# Nanobody mutations against a bacterial tautomerase family protein

The surface this nanobody covers, on a bacterial tautomerase family protein, is one face of a helix and the loops beside it. The helix mixes charged and polar side chains with small or branched hydrophobic ones, while the loops offer a proline, a histidine and exposed backbone.

Target sequence: MPTAAIEIRRKYSREEETALIDAVQAAMIAALKVPHCTTMIRLFVHEPHRFVGPPDKGDQYTLVSIDCFIGRSVETKRALYQAIVQNLGLCGVPADHIKVVMREAPRENWAIRGGIPASDVALEYDVNI

Starting nanobody (VHH): EVQLVESGGRLVRTGGSLRLSCAASGDTDSIFVMGWFRQAPGKEREVVAEILWTGDYTWHADFVKGRFTISRDNAKNTVYLQMNSLKPEDTAVYYCAAYPRAIGYGGKPHWGQGTQVTVSS

Structure prediction before any mutation:
């Protein structure tokens, strides 16, 4: 059940926003080896005064926050971060304007299918990669 | 709008092979992922395999790994499911699905009509 939140401080067109979402989702499904239907991407557009980036970064500064199950290797995480940076780069986001944060939780900390702990559900993919 | 037409389902013997096709037409530029699903009588529809429309990534469910392979022919806007080592439990209606890019449809798939695969002893 990997999920991502994309947080931006620049106004993009609807088409550009879609490209950012597609870029992150494609990176997640490819690097984590999950079907796309198990992922969720949210986009948050902030007024600039509500999203203060590092002083030397511009209005394209982008935060990608990922929540996933515990179990992925460091190599899988490296591949994921690199895929996100590469795909967002194709959307015009400079590599040095992208921060990726990963948060891991055990399966029982997730509730799905109307309140069932994910530890009680058979997964459609392998978490330990 | 995207239209999907499946073909290739038929009766085969256990251990046999079969190739399903799904031809996409219409607004195919809106497609993000194509997939194969199946539904056996009395069961819920389940995902079998997925393929990025414009990339090389594929995903297969564990219950078909090593036996089924999804592929794509870009020139024909067609997705295939090669099914080998078929078992009676693979008997189902197989559906092609197209998931749009985020912009237009909120992630809701477009479905084909389905094609029946029956695996006999």
């Amino acid at each position: 059940m990997p999920t991502a939140a994309i947080e931006i401080r620049r106004k993009y067109s609807r088409e550009e926003e879609t490209a950012l979402i597609d870029a992150v989702q494609a990176a997640m499904i490819a690097a984590l080896k999950v079907p796309h239907c198990t992922t969720m991407i949210r986009l948050f557009v902030h007024e600039p005064h509500r999203f203060v980036g590092p002083p030397d970064k511009g209005d394209q500064y982008t935060l990608v926050s990922i929540d996933c199950f515990i179990g992925r290797s460091v190599e899988t995480k490296r591949a994921l971060y690199q895929a996100i940076v590469q795909n967002l780069g194709l959307c015009g986001v400079p590599a040095d304007h992208i921060k990726v944060v990963m948060r891991e939780a055990p399966r029982e900390n997730w509730a799905i299918r109307g309140g069932i702990p994910a530890s009680d559900v058979a997964l459609e993919y392998d978490v330990n990669i | 709008e995207v239209q999907l037409v499946e073909s290739g389902g038929r009766l085969v013997r256990t251990g046999g092979s079969l190739r399903l096709s799904c031809a996409a037409s219409g607004d195919t530029d809106s497609i993000f992922v194509m997939g194969w699903f199946r539904q056996a009588p009395g069961k819920e529809r389940e995902v079998v395999a997925e393929i990025l429309w414009t990339g090389d990534y594929t995903w297969h469910a564990d219950f078909v790994k090593g036996r089924f392979t999804i592929s794509r022919d870009n020139a024909k806007n067609t997705v295939y499911l090669q099914m080998n080592s078929l078992k009676p439990e693979d008997t189902a209606v197989y559906y092609c699905a197209a998931y749009p890019r985020a912009i237009g449809y909120g992630g809701k798939p477009h479905w084909g009509q389905g094609t029946q695969v029956t695996v006999s002893s």

All structures and outcomes here come from computed predictions of the interface, and none is measured. Numbering runs sequentially along each chain rather than by an antibody scheme. Each mutant is made from, and compared with, the best design so far, called the template.

## F32A and G104S

Q: Binder F32, in CDR1, lies against target helix residues D22, Q25 and A26, while G104 in CDR3 has no consistent contact. What happens with F32A and G104S together?

A: Predicted affinity falls sharply, and the mutant cannot be placed reliably on the target. Losing the aromatic ring is a plausible cause, but the two mutations are not separated.

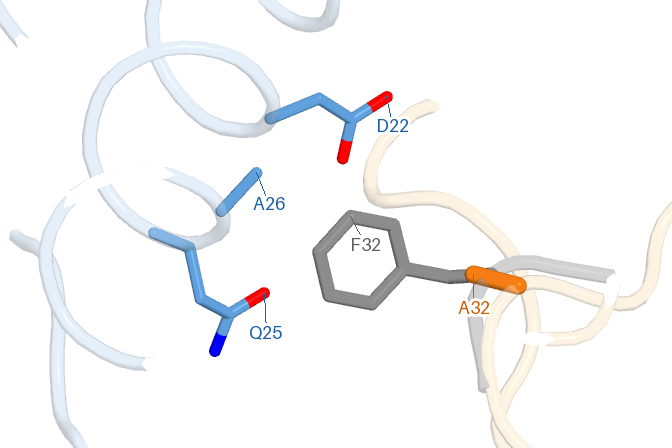
F32A beside target D22, Q25 and A26, with the old side chain gray, the new one orange and target residues blue. Dashes in these pictures mark polar contacts in a single prediction; some don't hold up in repeat predictions, and the text doesn't count them.

## V33F and A102Q

Q: Binder V33 in CDR1 touches target H36. A102 in CDR3 rests on target I21 and hydrogen-bonds through its backbone to D22. How does the V33F, A102Q mutant fare?

A: It badly underperforms in silico, with no dependable binding mode. Both side chains grow, so either might crowd the interface.

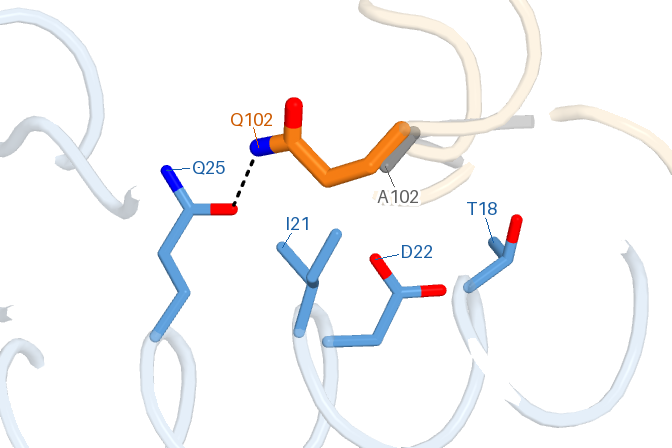
A102Q near target T18, I21, D22 and Q25.

## Y57L

Q: Binder Y57 in CDR2 contacts target I29, A30 and K33 and hydrogen-bonds to the backbone of I29 and V34. What does Y57L do?

A: It is predicted to impair binding severely, and the complex becomes uncertain. Leucine is hydrophobic but lacks the ring and hydroxyl that seem to fit tyrosine to the end of the helix in this template.

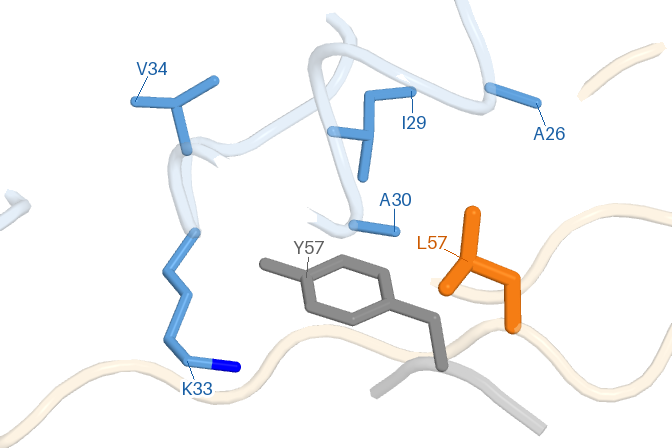
Y57L with target A26, I29, A30, K33 and V34.

## Y57K

Q: What if the same tyrosine, lying against target I29, A30 and K33, becomes lysine?

A: Y57K is far inferior by the score and yields no trustworthy structure. A positive charge may sit poorly beside target K33 and its nonpolar neighbours.

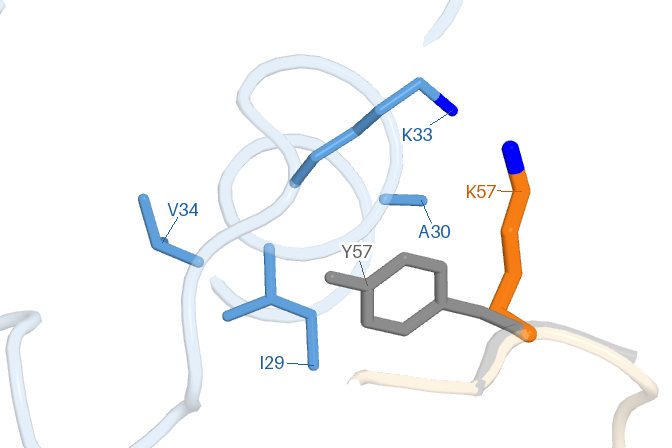
Y57K laid onto the template's pose, beside target I29, A30, K33 and V34.

## F32I

Q: The ring of binder F32 covers target D22, Q25 and A26. How does isoleucine, also hydrophobic, compare?

A: Predicted affinity falls steeply with F32I, and its contacts cannot be assigned. Hydrophobicity alone seems insufficient: a flat ring probably spreads across this helix face better than a shorter, branched chain.

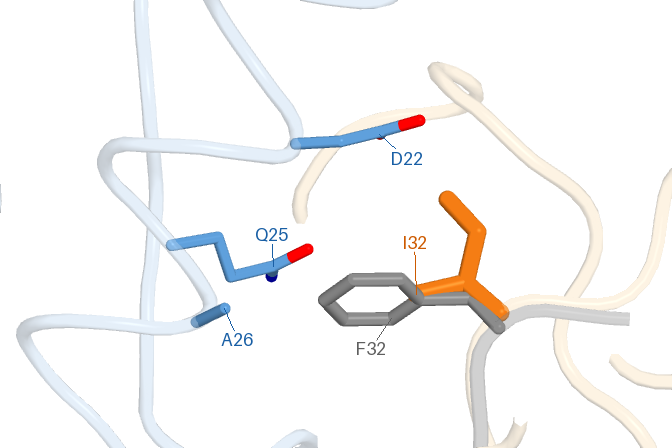
F32I next to target D22, Q25 and A26.

## Y57F

Q: Binder Y57 hydrogen-bonds to the target backbone at I29 and V34. What follows from Y57F, which keeps the ring and removes the hydroxyl?

A: The mutant underperforms in silico, though less than Y57L or Y57K, and its placement is also unsure. A bulky residue here may need those hydrogen bonds to offset the cost of covering polar backbone.

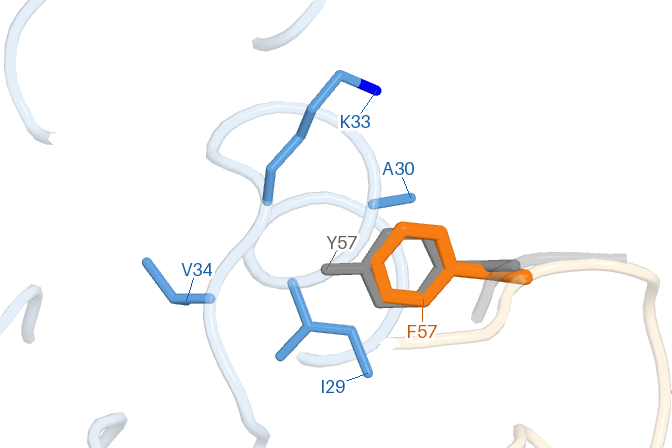
Y57F among target I29, A30, K33 and V34.

## I103Q

Q: Binder I103 in CDR3 leans on target R14, E15 and T18. What is the effect of I103Q?

A: Predicted affinity rises, and this mutant becomes the template. Q103 still touches T18 and forms a hydrogen bond to E15. This charged, polar patch probably suits a bulky hydrophobic side chain poorly.

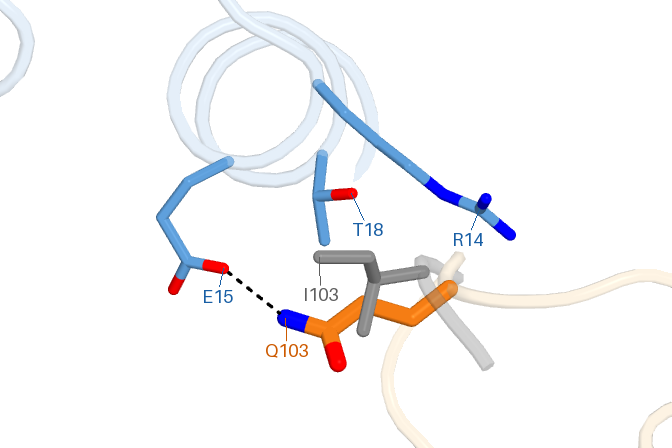
I103Q facing target R14, E15 and T18.

## F32A and Q103A

Q: Binder F32 meets target D22, Q25 and A26, and binder Q103 meets target E15 and T18. What if both become alanine?

A: The pair is predicted to impair binding greatly, leaving no credible arrangement of the chains. Given the F32I result, the missing ring is the likelier cause, although the effect of Q103A is not isolated.

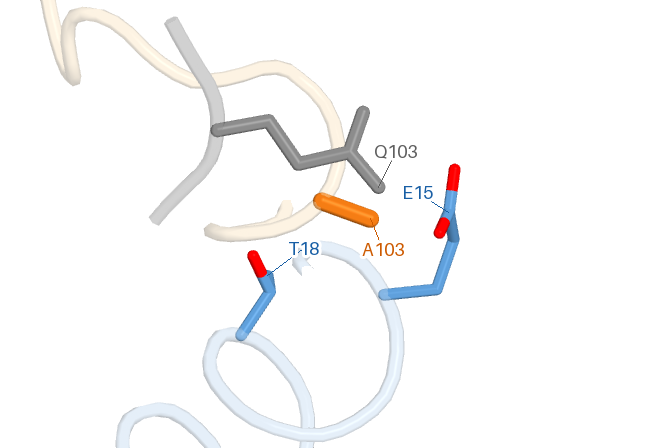
Q103A beside target E15 and T18.

## R101K

Q: In the current template, binder R101 in CDR3 forms salt bridges with target E15 and D22 and lies against T18 and D22. How does R101K compare?

A: It outperforms the template in silico and is carried forward. K101 touches D22 without the salt bridges, while binder F32 gains contact with target I29 and binder A102 with target T18. The slimmer lysine may let neighbouring residues settle closer to the helix.

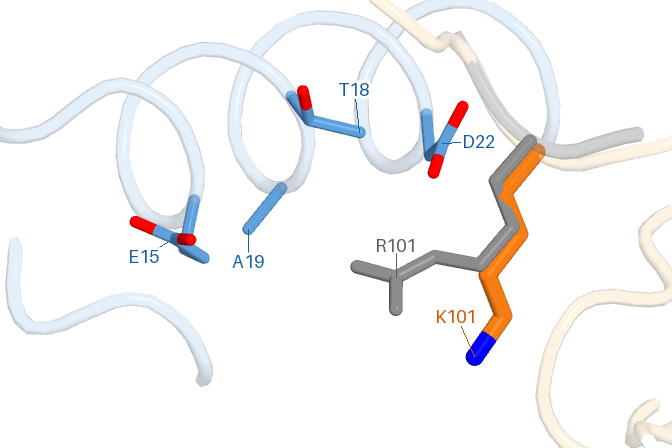
R101K with target E15, T18, A19 and D22.

## A102G

Q: Binder A102 now sits against target T18 and I21, with its backbone bonded to D22. What does A102G do?

A: This mutant is inferior by the score. The backbone hydrogen bond survives, but the T18 and I21 contacts disappear, suggesting that alanine's methyl group fills a small space between them.

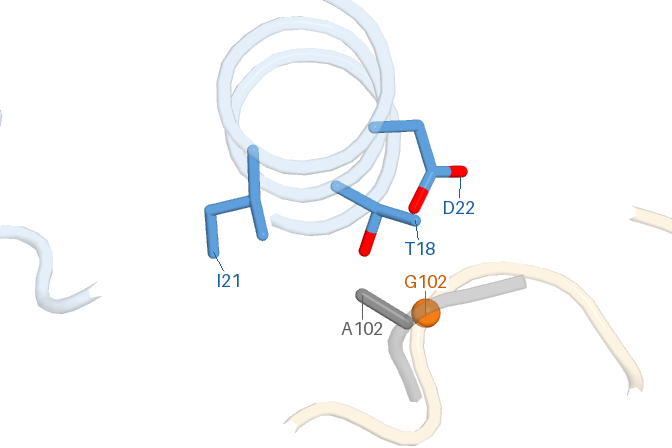
A102G near target T18, I21 and D22.

## Y57A and Y99I

Q: Binder Y57 contacts target I29, A30 and K33 and bonds to nearby backbone, while Y99 in CDR3 touches target H36. What comes of combining Y57A and Y99I?

A: Together they are predicted to improve binding, and both enter the template. A57 touches only A30, I99 keeps the H36 contact, and binder V33 loses its own contact with H36. These contacts do not explain the gain, and neither mutation can be credited alone. Tyrosine's hydrogen bonds are dispensable in this combination, perhaps because alanine is too small to cover the target backbone.

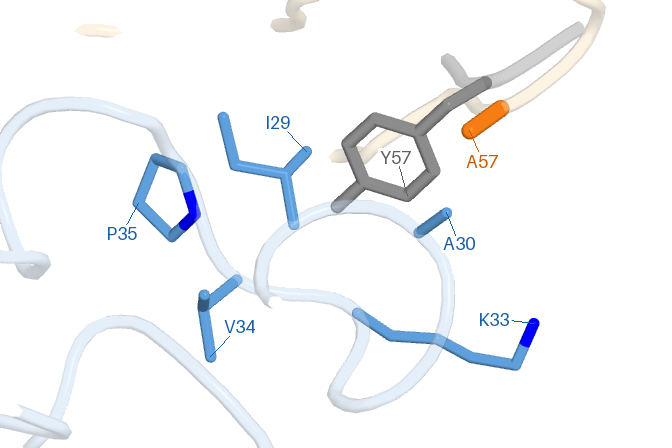
Y57A with target I29, A30, K33, V34 and P35.

## E50Y

Q: Binder E50 in CDR2 lies against target P35 and H36, hydrogen-bonding to the histidine's side chain and backbone. How does E50Y fare?

A: Predicted affinity falls heavily, and no reliable complex emerges. Tyrosine probably cannot reproduce the carboxylate's hydrogen bonds and may be too large for the site.

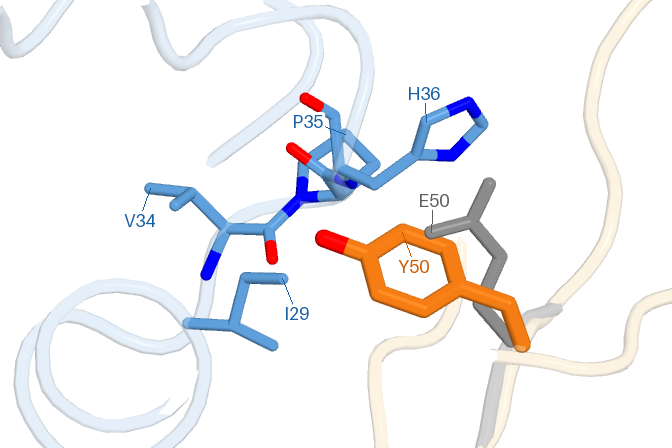
E50Y laid onto the template's pose, near target I29, V34, P35 and H36.

## L52F

Q: Binder L52 in CDR2 nestles against target A26 and I29. What happens with L52F?

A: The mutant underperforms in silico by a wide margin, and its position on the target is unresolved. Both residues are hydrophobic, so the ring's size or shape is the likely problem.

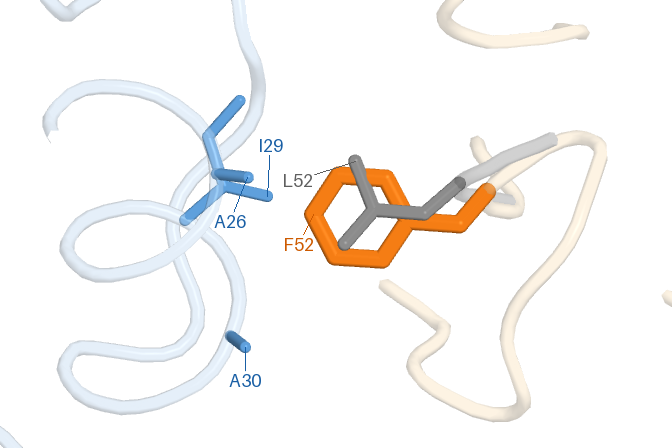
L52F beside target A26, I29 and A30.

## Q103G

Q: In this template, binder Q103 touches target T18 but no longer bonds to E15. What does Q103G do?

A: It is superior by the score and becomes the template. G103 only grazes T18, so new contacts do not account for the result. Glycine may help CDR3 bend, or simply remove bulk that contributes little.

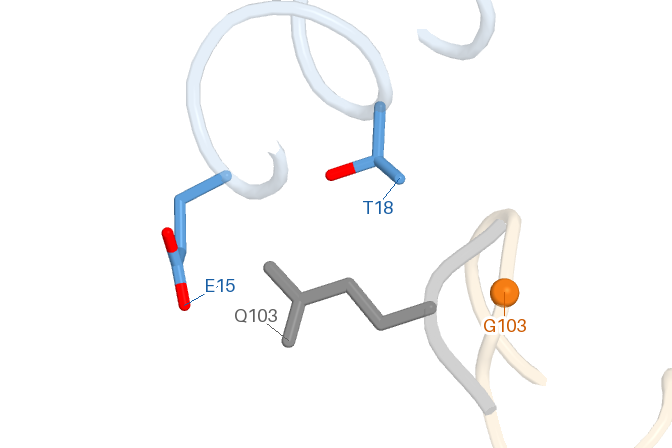
Q103G next to target E15 and T18.

## F32E

Q: Binder F32 now spans target D22, Q25, A26 and I29. What is the effect of F32E?

A: It is predicted to impair binding strongly, with no well-defined docking. Glutamate gives up the ring and would put a negative charge near D22 and the nonpolar A26 and I29, a probable mismatch.

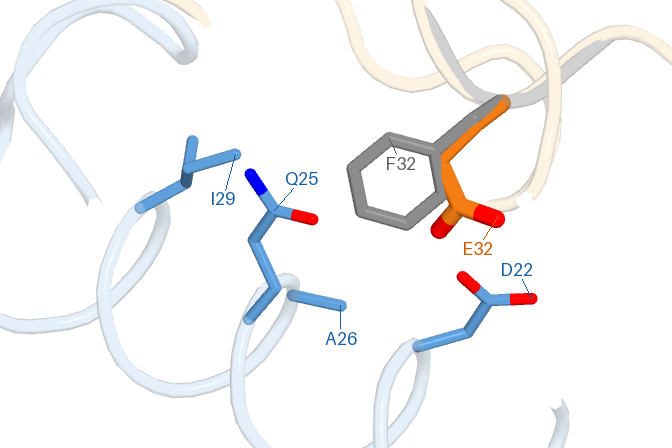
F32E laid onto the template's pose, with target D22, Q25, A26 and I29.

## The resulting nanobody and what the target favors

The best design in the series carries Y57A, Y99I, R101K and I103G, the last by way of glutamine. It far outperforms the starting nanobody in silico, and its interface is predicted with confidence.

Final sequence: EVQLVESGGRLVRTGGSLRLSCAASGDTDSIFVMGWFRQAPGKEREVVAEILWTGDATWHADFVKGRFTISRDNAKNTVYLQMNSLKPEDTAVYYCAAIPKAGGYGGKPHWGQGTQVTVSS

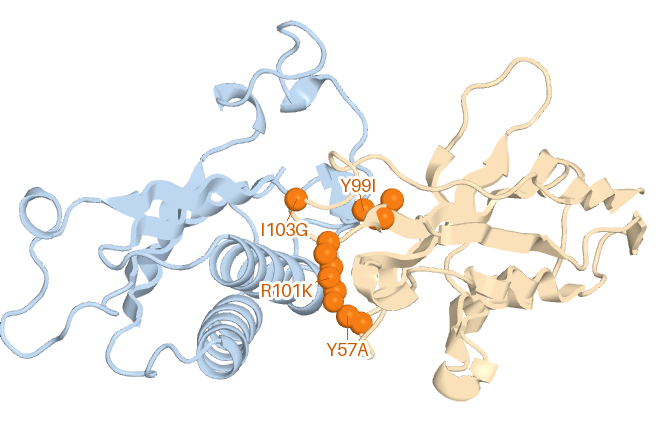
The whole final complex, with the target pale blue, the binder pale orange and side chains that differ from the start as orange spheres.

Along the target helix, the predictions favor closely fitted nonpolar side chains on the binder: phenylalanine at 32 across D22, Q25, A26 and I29, leucine at 52 against A26 and I29, and alanine at 102 against T18 and I21, with its backbone bonded to D22. At the target loops, they favor glutamate at binder position 50, hydrogen-bonded to H36. Binder W59 also contacts target V34, P35 and E124, though no mutant tests it.

Elsewhere on the binder, the predictions lean toward smaller residues: lysine over arginine at 101, glycine at 103, and alanine at 57 paired with isoleucine at 99. They disfavor losing the ring at 32, introducing aromatic bulk at 50 or 52, removing the methyl group at 102, and placing leucine, lysine or phenylalanine at 57.